User: The target is the apoptosis regulator Bcl-2 homolog from Poxviridae.

Target sequence: MDTKLFRETKDVLLSYIKYKHCSLIDCNKVTELNISNNLLNDQIINKINECKYSKNIYNSIIEIINNFSEWNVCIIILHITDILSLYYLHTKNNINDLITLISAALMEKNYNWMINNNGWDGFINFLK

Starting nanobody, numbered sequentially along the chain: EVQLVESGGGLVQAGGSLRLSCVASGITISSSPMAWYRQPPGNERDWVATIARKFKFYADSVKGRFTVSRDNAKNTLYLQMNSLEPEDTATYYCWDMGSLIWGQGTLVTVSS

Folding the sequences together gives this model.
């Protein structure tokens, strides 16, 4: 597998955290990334929040994203990042650890799709 | 209870090799991704490598010199470190992404 996509994913997730939580983290050079809330409902939001108490947070994230496909996996990953990073910032947990964990989950589910569809550049085009 | 115990650190000359081990108990290492991190003296933890069922990823600074692997029968994660440089000096930690448990670390010192 290509390490470049994994590193780019970590960069994208960090930029998204800065965009969403600017008041809690340095946000000097933030790229806006406007994603739809259409995939979120109370049940999904509750499942994401329950990840905080899971005995295996990685598998809990995988269970959520397995219900989605293609670019919708990336949208859900960004919502997971938003919700869980807010918790990590308020509890002073390490954001970079969270980014690595979420990035690994995205690669497990979506690596082949993303590689074949221009990676994060393809996602940006999808959002247009 | 989940425990991760690193070993294999020590003093080595630049250009040398070491193999680090991380023995896991309370989890099966093949069921979730694991990572190696390192903390240089006086600095923050840096990501080194990630291994999962289908992928291995490396930081640019170690790509081509380090290899992450695991032995499922021994429930052990490895980091083979070749062509070591003084900037590789750090305490090395293994991390289980499922349980969020860290090992206690093993010190690697690379002398010039």

Reply: Every structure and binding outcome discussed here is a computational prediction, not a measurement.

User: What does Pro33Ser/Phe57Pro/Gly98Ser do to the starting nanobody?

Reply: It is predicted to be harmful, and the binder cannot be placed reliably. Originally, Pro33 in CDR1 rests on target Tyr58, Phe57 in CDR2 covers target Met1, Asp2, Thr3, Phe6 and Met107, and Gly98 in CDR3 shares a backbone hydrogen bond with target Ile57. Losing the aromatic ring may be costly, but the three effects cannot be separated.

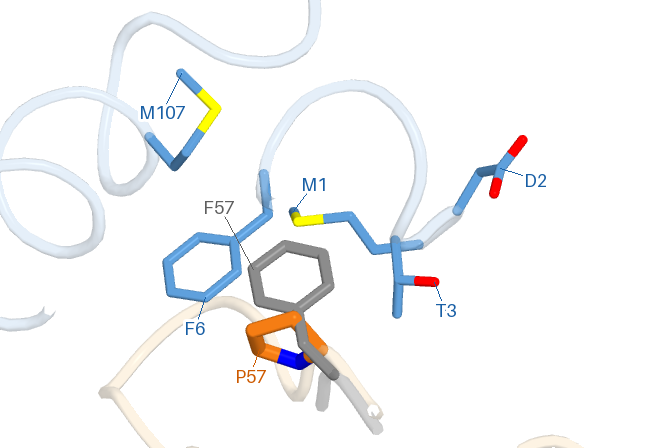
Phe57Pro beside target Met1, Thr3, Phe6 and Met107, with the old side chain gray, the new one orange and target residues blue. Dashes in these pictures mark polar contacts in a single prediction; the text goes by what most predictions agree on, which may be fewer bonds.

User: And Ser31Thr/Met97Ser/Gly98Leu?

Reply: Predicted affinity is much lower, with no dependable pose. Binder Ser31 only grazes target Asn59, but Met97 lies against target Leu101, a hydrophobic contact that serine is probably too short and polar to keep. Leucine at 98 may also disturb the backbone pairing.

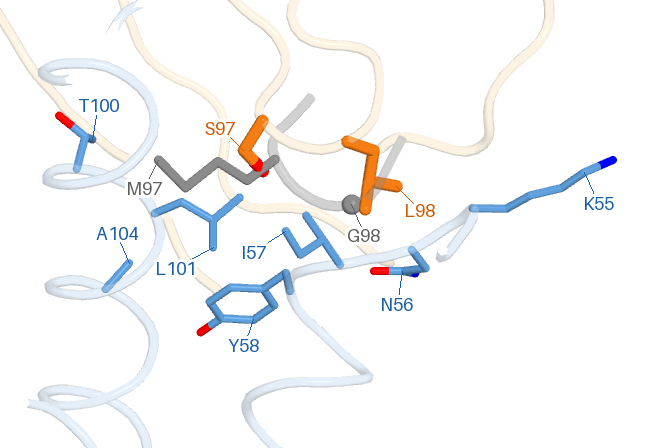
Met97Ser and Gly98Leu near target Ile57, Tyr58 and Leu101.

User: How about Phe55Asn/Phe57Leu/Leu100Met?

Reply: This comes out far behind in the prediction, without a settled binding mode. Binder Phe55 normally contacts target Met1, Ala104, Met107 and Glu108, while Leu100 meets target Ile57. Removing both CDR2 rings plausibly strips away too much nonpolar surface.

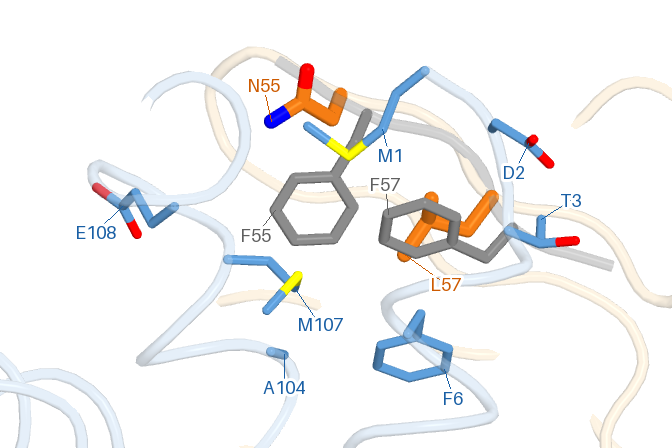
Phe55Asn and Phe57Leu with target Met1, Phe6, Met107 and Glu108.

User: What about Pro33Ala alone?

Reply: Predicted affinity is much higher, and this becomes the template. Alanine keeps the contact with target Tyr58, which binder Met97 now reaches too. Binder Thr50 gains target Phe6, and the backbone of Arg53 hydrogen-bonds to target Glu108. Removing proline's rigid ring may let the surrounding loops settle closer.

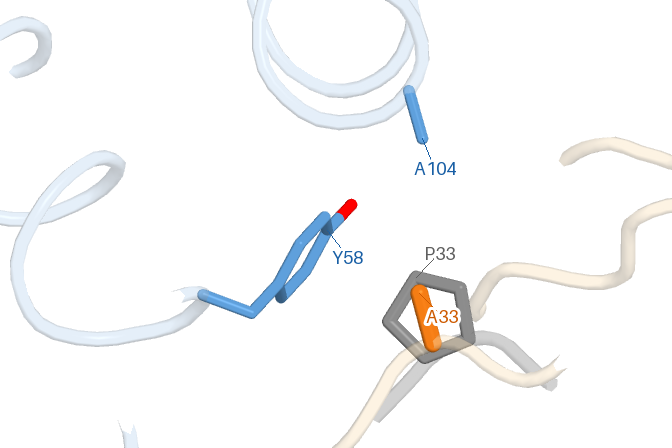
Pro33Ala beside target Tyr58 and Ala104.

User: Does Lys56Thr matter?

Reply: It is predicted to be harmless, with no real gain, so the template stays. This CDR2 lysine only brushes target Met1 and Thr3, and threonine brushes just Met1, suggesting a peripheral position.

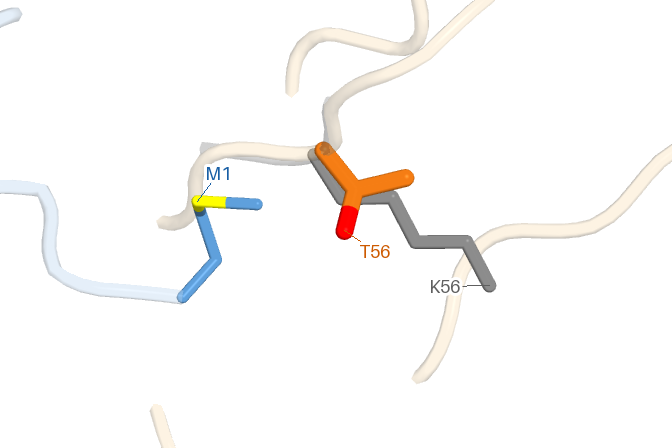
Lys56Thr next to target Met1.

User: What happens with Phe57Tyr/Tyr58Ser in the binder?

Reply: The pair comes out behind in the prediction. Tyr57 keeps target Thr3 and Phe6 but trades Met107 for Met1, and Ser58 loses the backbone hydrogen bond to target Thr3. Binder Thr50, Phe55 and Trp95 also lose their respective contacts with target Phe6, Tyr111 and Leu101. Either substitution could be loosening the fit.

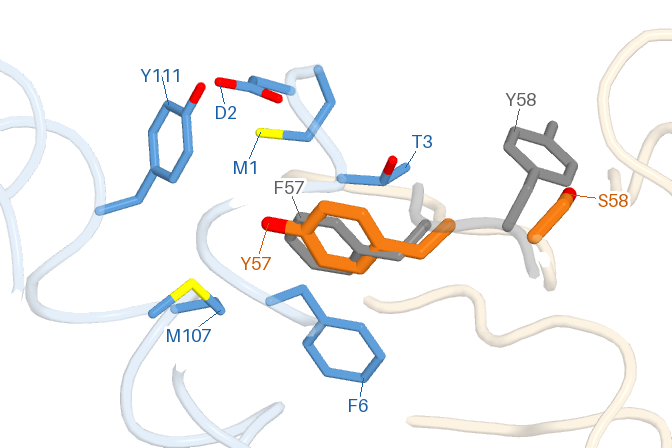
Phe57Tyr and Tyr58Ser near target Met1, Thr3, Phe6 and Met107.

User: And Ser31Lys/Ser99Thr?

Reply: Predicted affinity is about the same, and the template is unchanged. Lys31 gives up the backbone hydrogen bond that Ser31 makes to target Asn59 in this template, and binder Thr50 leaves target Phe6. Position 99 in CDR3 skims target Lys55 either way. Neither lost contact appears essential.

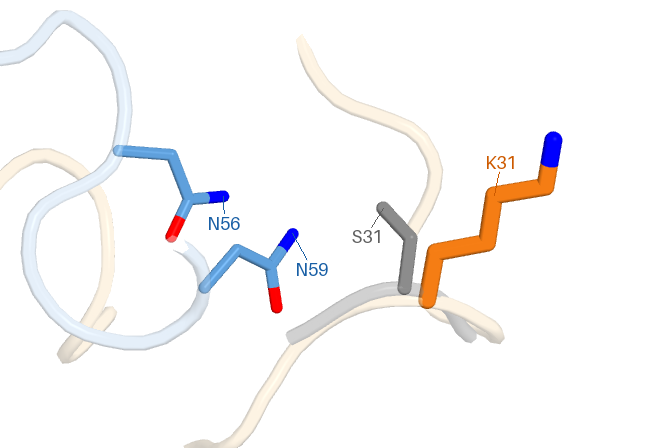
Ser31Lys with target Asn56 and Asn59.

User: How does the binder take Tyr58Phe/Met97Glu/Leu100Ala?

Reply: The step is predicted to be very harmful, leaving no trustworthy pose. In the template, Met97 sits against target Tyr58, Leu101 and Ala104, where burying a charged glutamate would probably be costly. Alanine at 100 offers target Ile57 less surface. Binder Tyr58 bonds to target Thr3 through its backbone, so its hydroxyl may matter less.

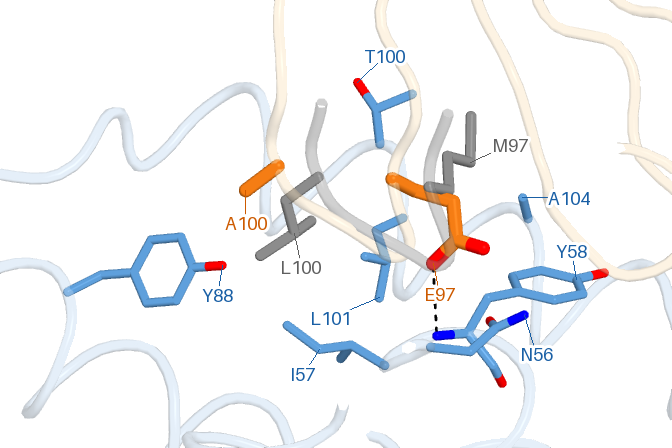
Met97Glu and Leu100Ala near target Ile57, Tyr58, Leu101 and Ala104.

User: What about Gly98Leu/Leu100Val?

Reply: Predicted affinity is far lower, and the placement is uncertain. Both binder residues normally hold target Ile57, one by backbone and one by side chain. Leucine may crowd the first contact, while the shorter valine may weaken the second.

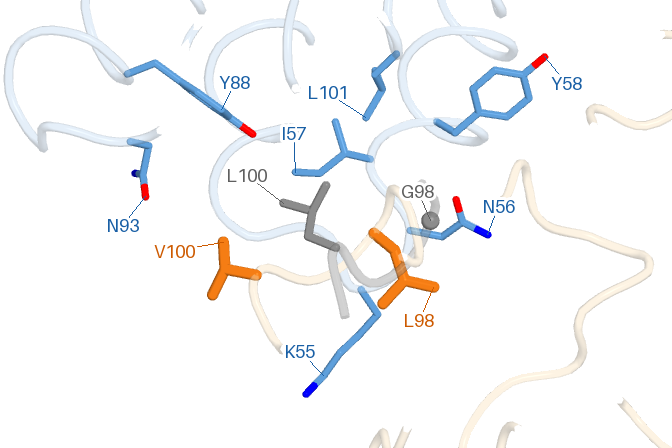
Gly98Leu and Leu100Val around target Asn56, Ile57 and Tyr58.

User: And Ser31Gly/Ala52Ile/Phe57Gly?

Reply: That comes out well behind in the prediction. Ile52 in CDR2 presses on target Ala104 and Glu108, where alanine only grazed Tyr58 and Glu108. However, Gly57 hardly reaches target Thr3 and Phe6 and loses Met107, and Gly31 leaves target Asn59. Hydrogen bonds from the binder backbone to Glu108 and Thr3 vanish, as does binder Trp95's contact with target Thr100. The missing ring is a likely cause, though it is not isolated.

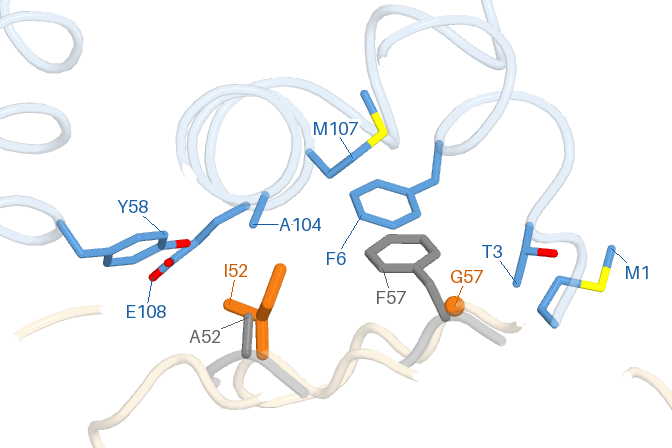
Ala52Ile and Phe57Gly with target Thr3, Phe6, Ala104 and Glu108.

User: What does Lys54Arg/Gly98Leu give?

Reply: Much lower predicted affinity, and no convincing pose. Binder Lys54 sits at the fringe of target Met1 and Glu108, and arginine keeps its charge, so suspicion falls mainly on replacing the glycine paired with target Ile57.

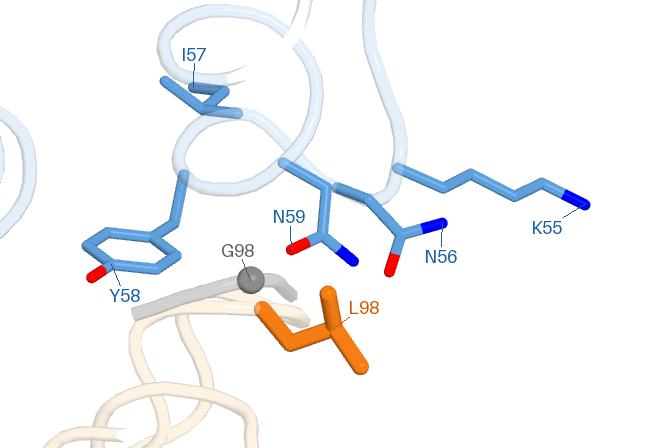
Gly98Leu beside target Asn56, Ile57 and Tyr58.

User: How about Ala33Pro/Met97Phe/Ser99Met?

Reply: This is predicted to be strongly harmful, with the binding mode unresolved. It reverses the helpful substitution facing target Tyr58. Phenylalanine may also be too rigid for methionine's place against target Tyr58, Leu101 and Ala104. Binder Ser99 has little contact to lose.

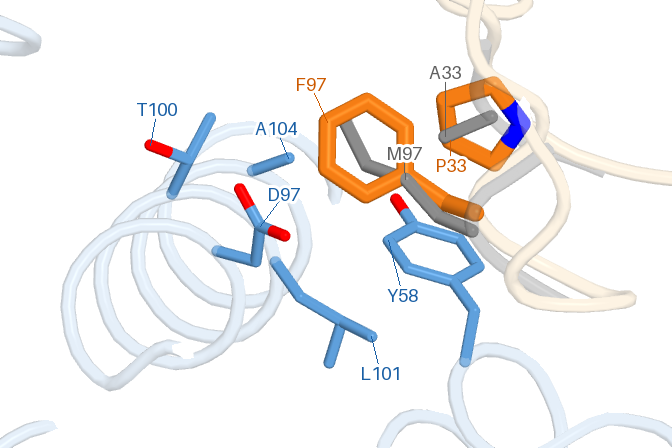
Ala33Pro and Met97Phe near target Tyr58, Leu101 and Ala104.

User: And Thr50Trp/Ala52Trp?

Reply: The pair comes out far behind in the prediction and cannot be positioned with confidence. In CDR2, Thr50 already meets target Phe6, and Ala52 lies just off target Tyr58 and Glu108. Two tryptophans probably overfill that space.

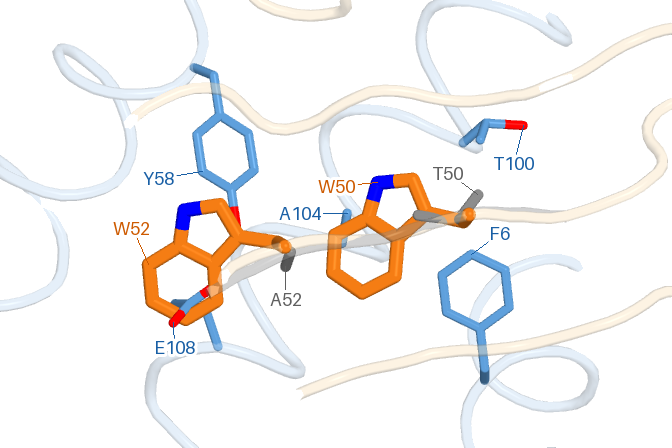
Thr50Trp and Ala52Trp, laid onto the template's pose, with target Phe6, Tyr58 and Glu108.

User: What happens with Phe55Tyr/Lys56Thr/Ser99Thr?

Reply: It is predicted to be helpful, and all three enter the template. Tyr55 keeps phenylalanine's contacts with target Met1, Met107, Glu108 and Tyr111 and adds a hydrogen bond to Asn112. The binder backbone gains a bond from Lys54 to target Glu108 but loses the one from Tyr58 to target Thr3. Both threonines stay peripheral and appeared in neutral steps, so the tyrosine hydroxyl is the likeliest contributor, though it is not tested alone.

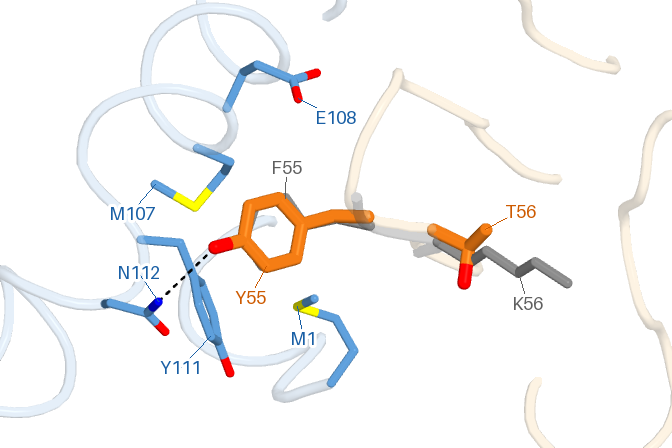
Phe55Tyr and Lys56Thr with target Met1, Glu108, Tyr111 and Asn112.

User: What about Gly98Lys by itself?

Reply: Predicted affinity is much lower. Lysine leans on target Asn56, and the backbone bond to Ile57 is gone. So are the backbone bonds from binder Ser31 to target Asn59 and from binder Arg53 and Lys54 to target Glu108. Glycine's small size or backbone freedom seems necessary here, consistent with the setbacks involving serine and leucine.

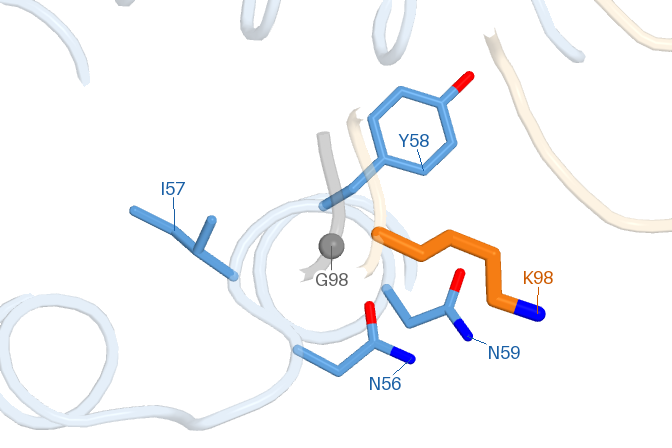
Gly98Lys beside target Asn56, Ile57 and Asn59.

User: And Ser32Ala/Ala52Val?

Reply: This comes out ahead in the prediction and becomes the template. Val52 sits firmly against target Tyr58 and Glu108, while Ala32 in CDR1 drops a faint contact with target Asn56. Binder Arg53 forms a salt bridge with Glu108, binder Tyr58 regains its bond to target Thr3, and binder Trp102 reaches target Asp97. The backbone bonds to Asn59 and Glu108 are lost. Valine plausibly fills a small gap, but the credit belongs to the pair.

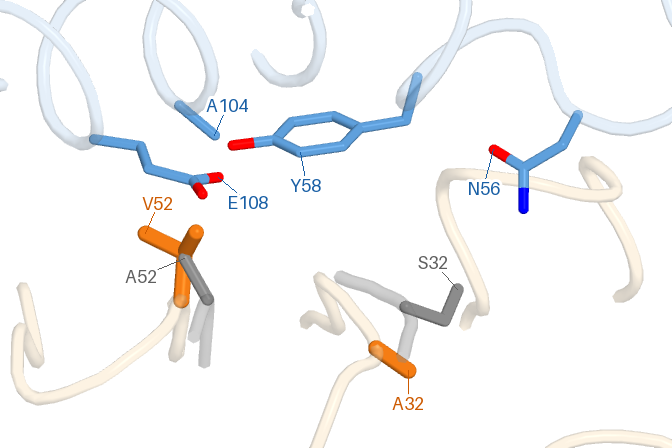
Ser32Ala and Ala52Val near target Asn56, Tyr58 and Glu108.

User: Which design is best overall?

Reply: The one carrying Ser32Ala/Pro33Ala/Ala52Val/Phe55Tyr/Lys56Thr/Ser99Thr. Its predicted affinity is much higher than at the start, and its interface is confidently modelled.

Its sequence is: EVQLVESGGGLVQAGGSLRLSCVASGITISSAAMAWYRQPPGNERDWVATIVRKYTFYADSVKGRFTVSRDNAKNTLYLQMNSLEPEDTATYYCWDMGTLIWGQGTLVTVSS

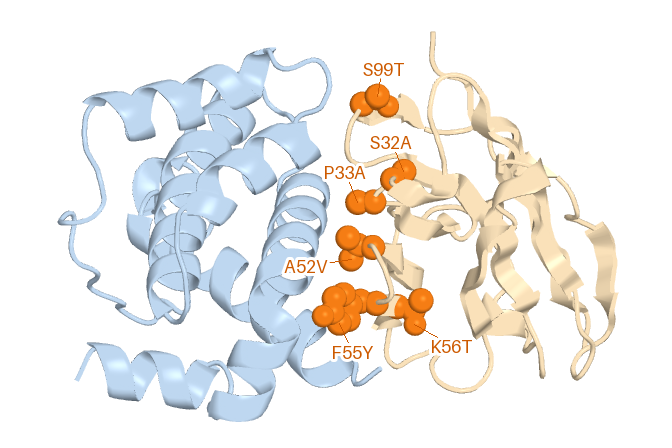
The whole final complex, with the target pale blue, the binder pale orange and the side chains that differ from the start as orange spheres.

User: What does this target want from a binder?

Reply: The predictions favor aromatic CDR2 residues: Phe57 over target Phe6 and Met107, and Tyr55 against target Tyr111 with a hydrogen bond to Asn112. Around target Tyr58 they favor compact nonpolar residues, Ala33 and Val52, alongside a flexible Met97 that also covers target Leu101 and Ala104. In CDR3, Gly98 pairs with the backbone of target Ile57, Leu100 covers that residue, and Trp95 lies on target Asp97, Thr100 and Leu101.

Binder Arg53 adds a salt bridge to target Glu108. The framework supplies others, from Arg45 to target Asp97 and Asp60 to target Arg7, while Trp47 meets target Phe6 and Tyr37 hydrogen-bonds to target Thr100. These five binder residues are never varied, so their importance is inferred from the model. Binder positions 31, 56 and 99 appear more tolerant.

The predictions argue most directly against proline at 33 and replacing Gly98. From combined substitutions, they also discourage removing the rings at 55 and 57, putting polar or charged residues at 97, and crowding 50 and 52 with tryptophans.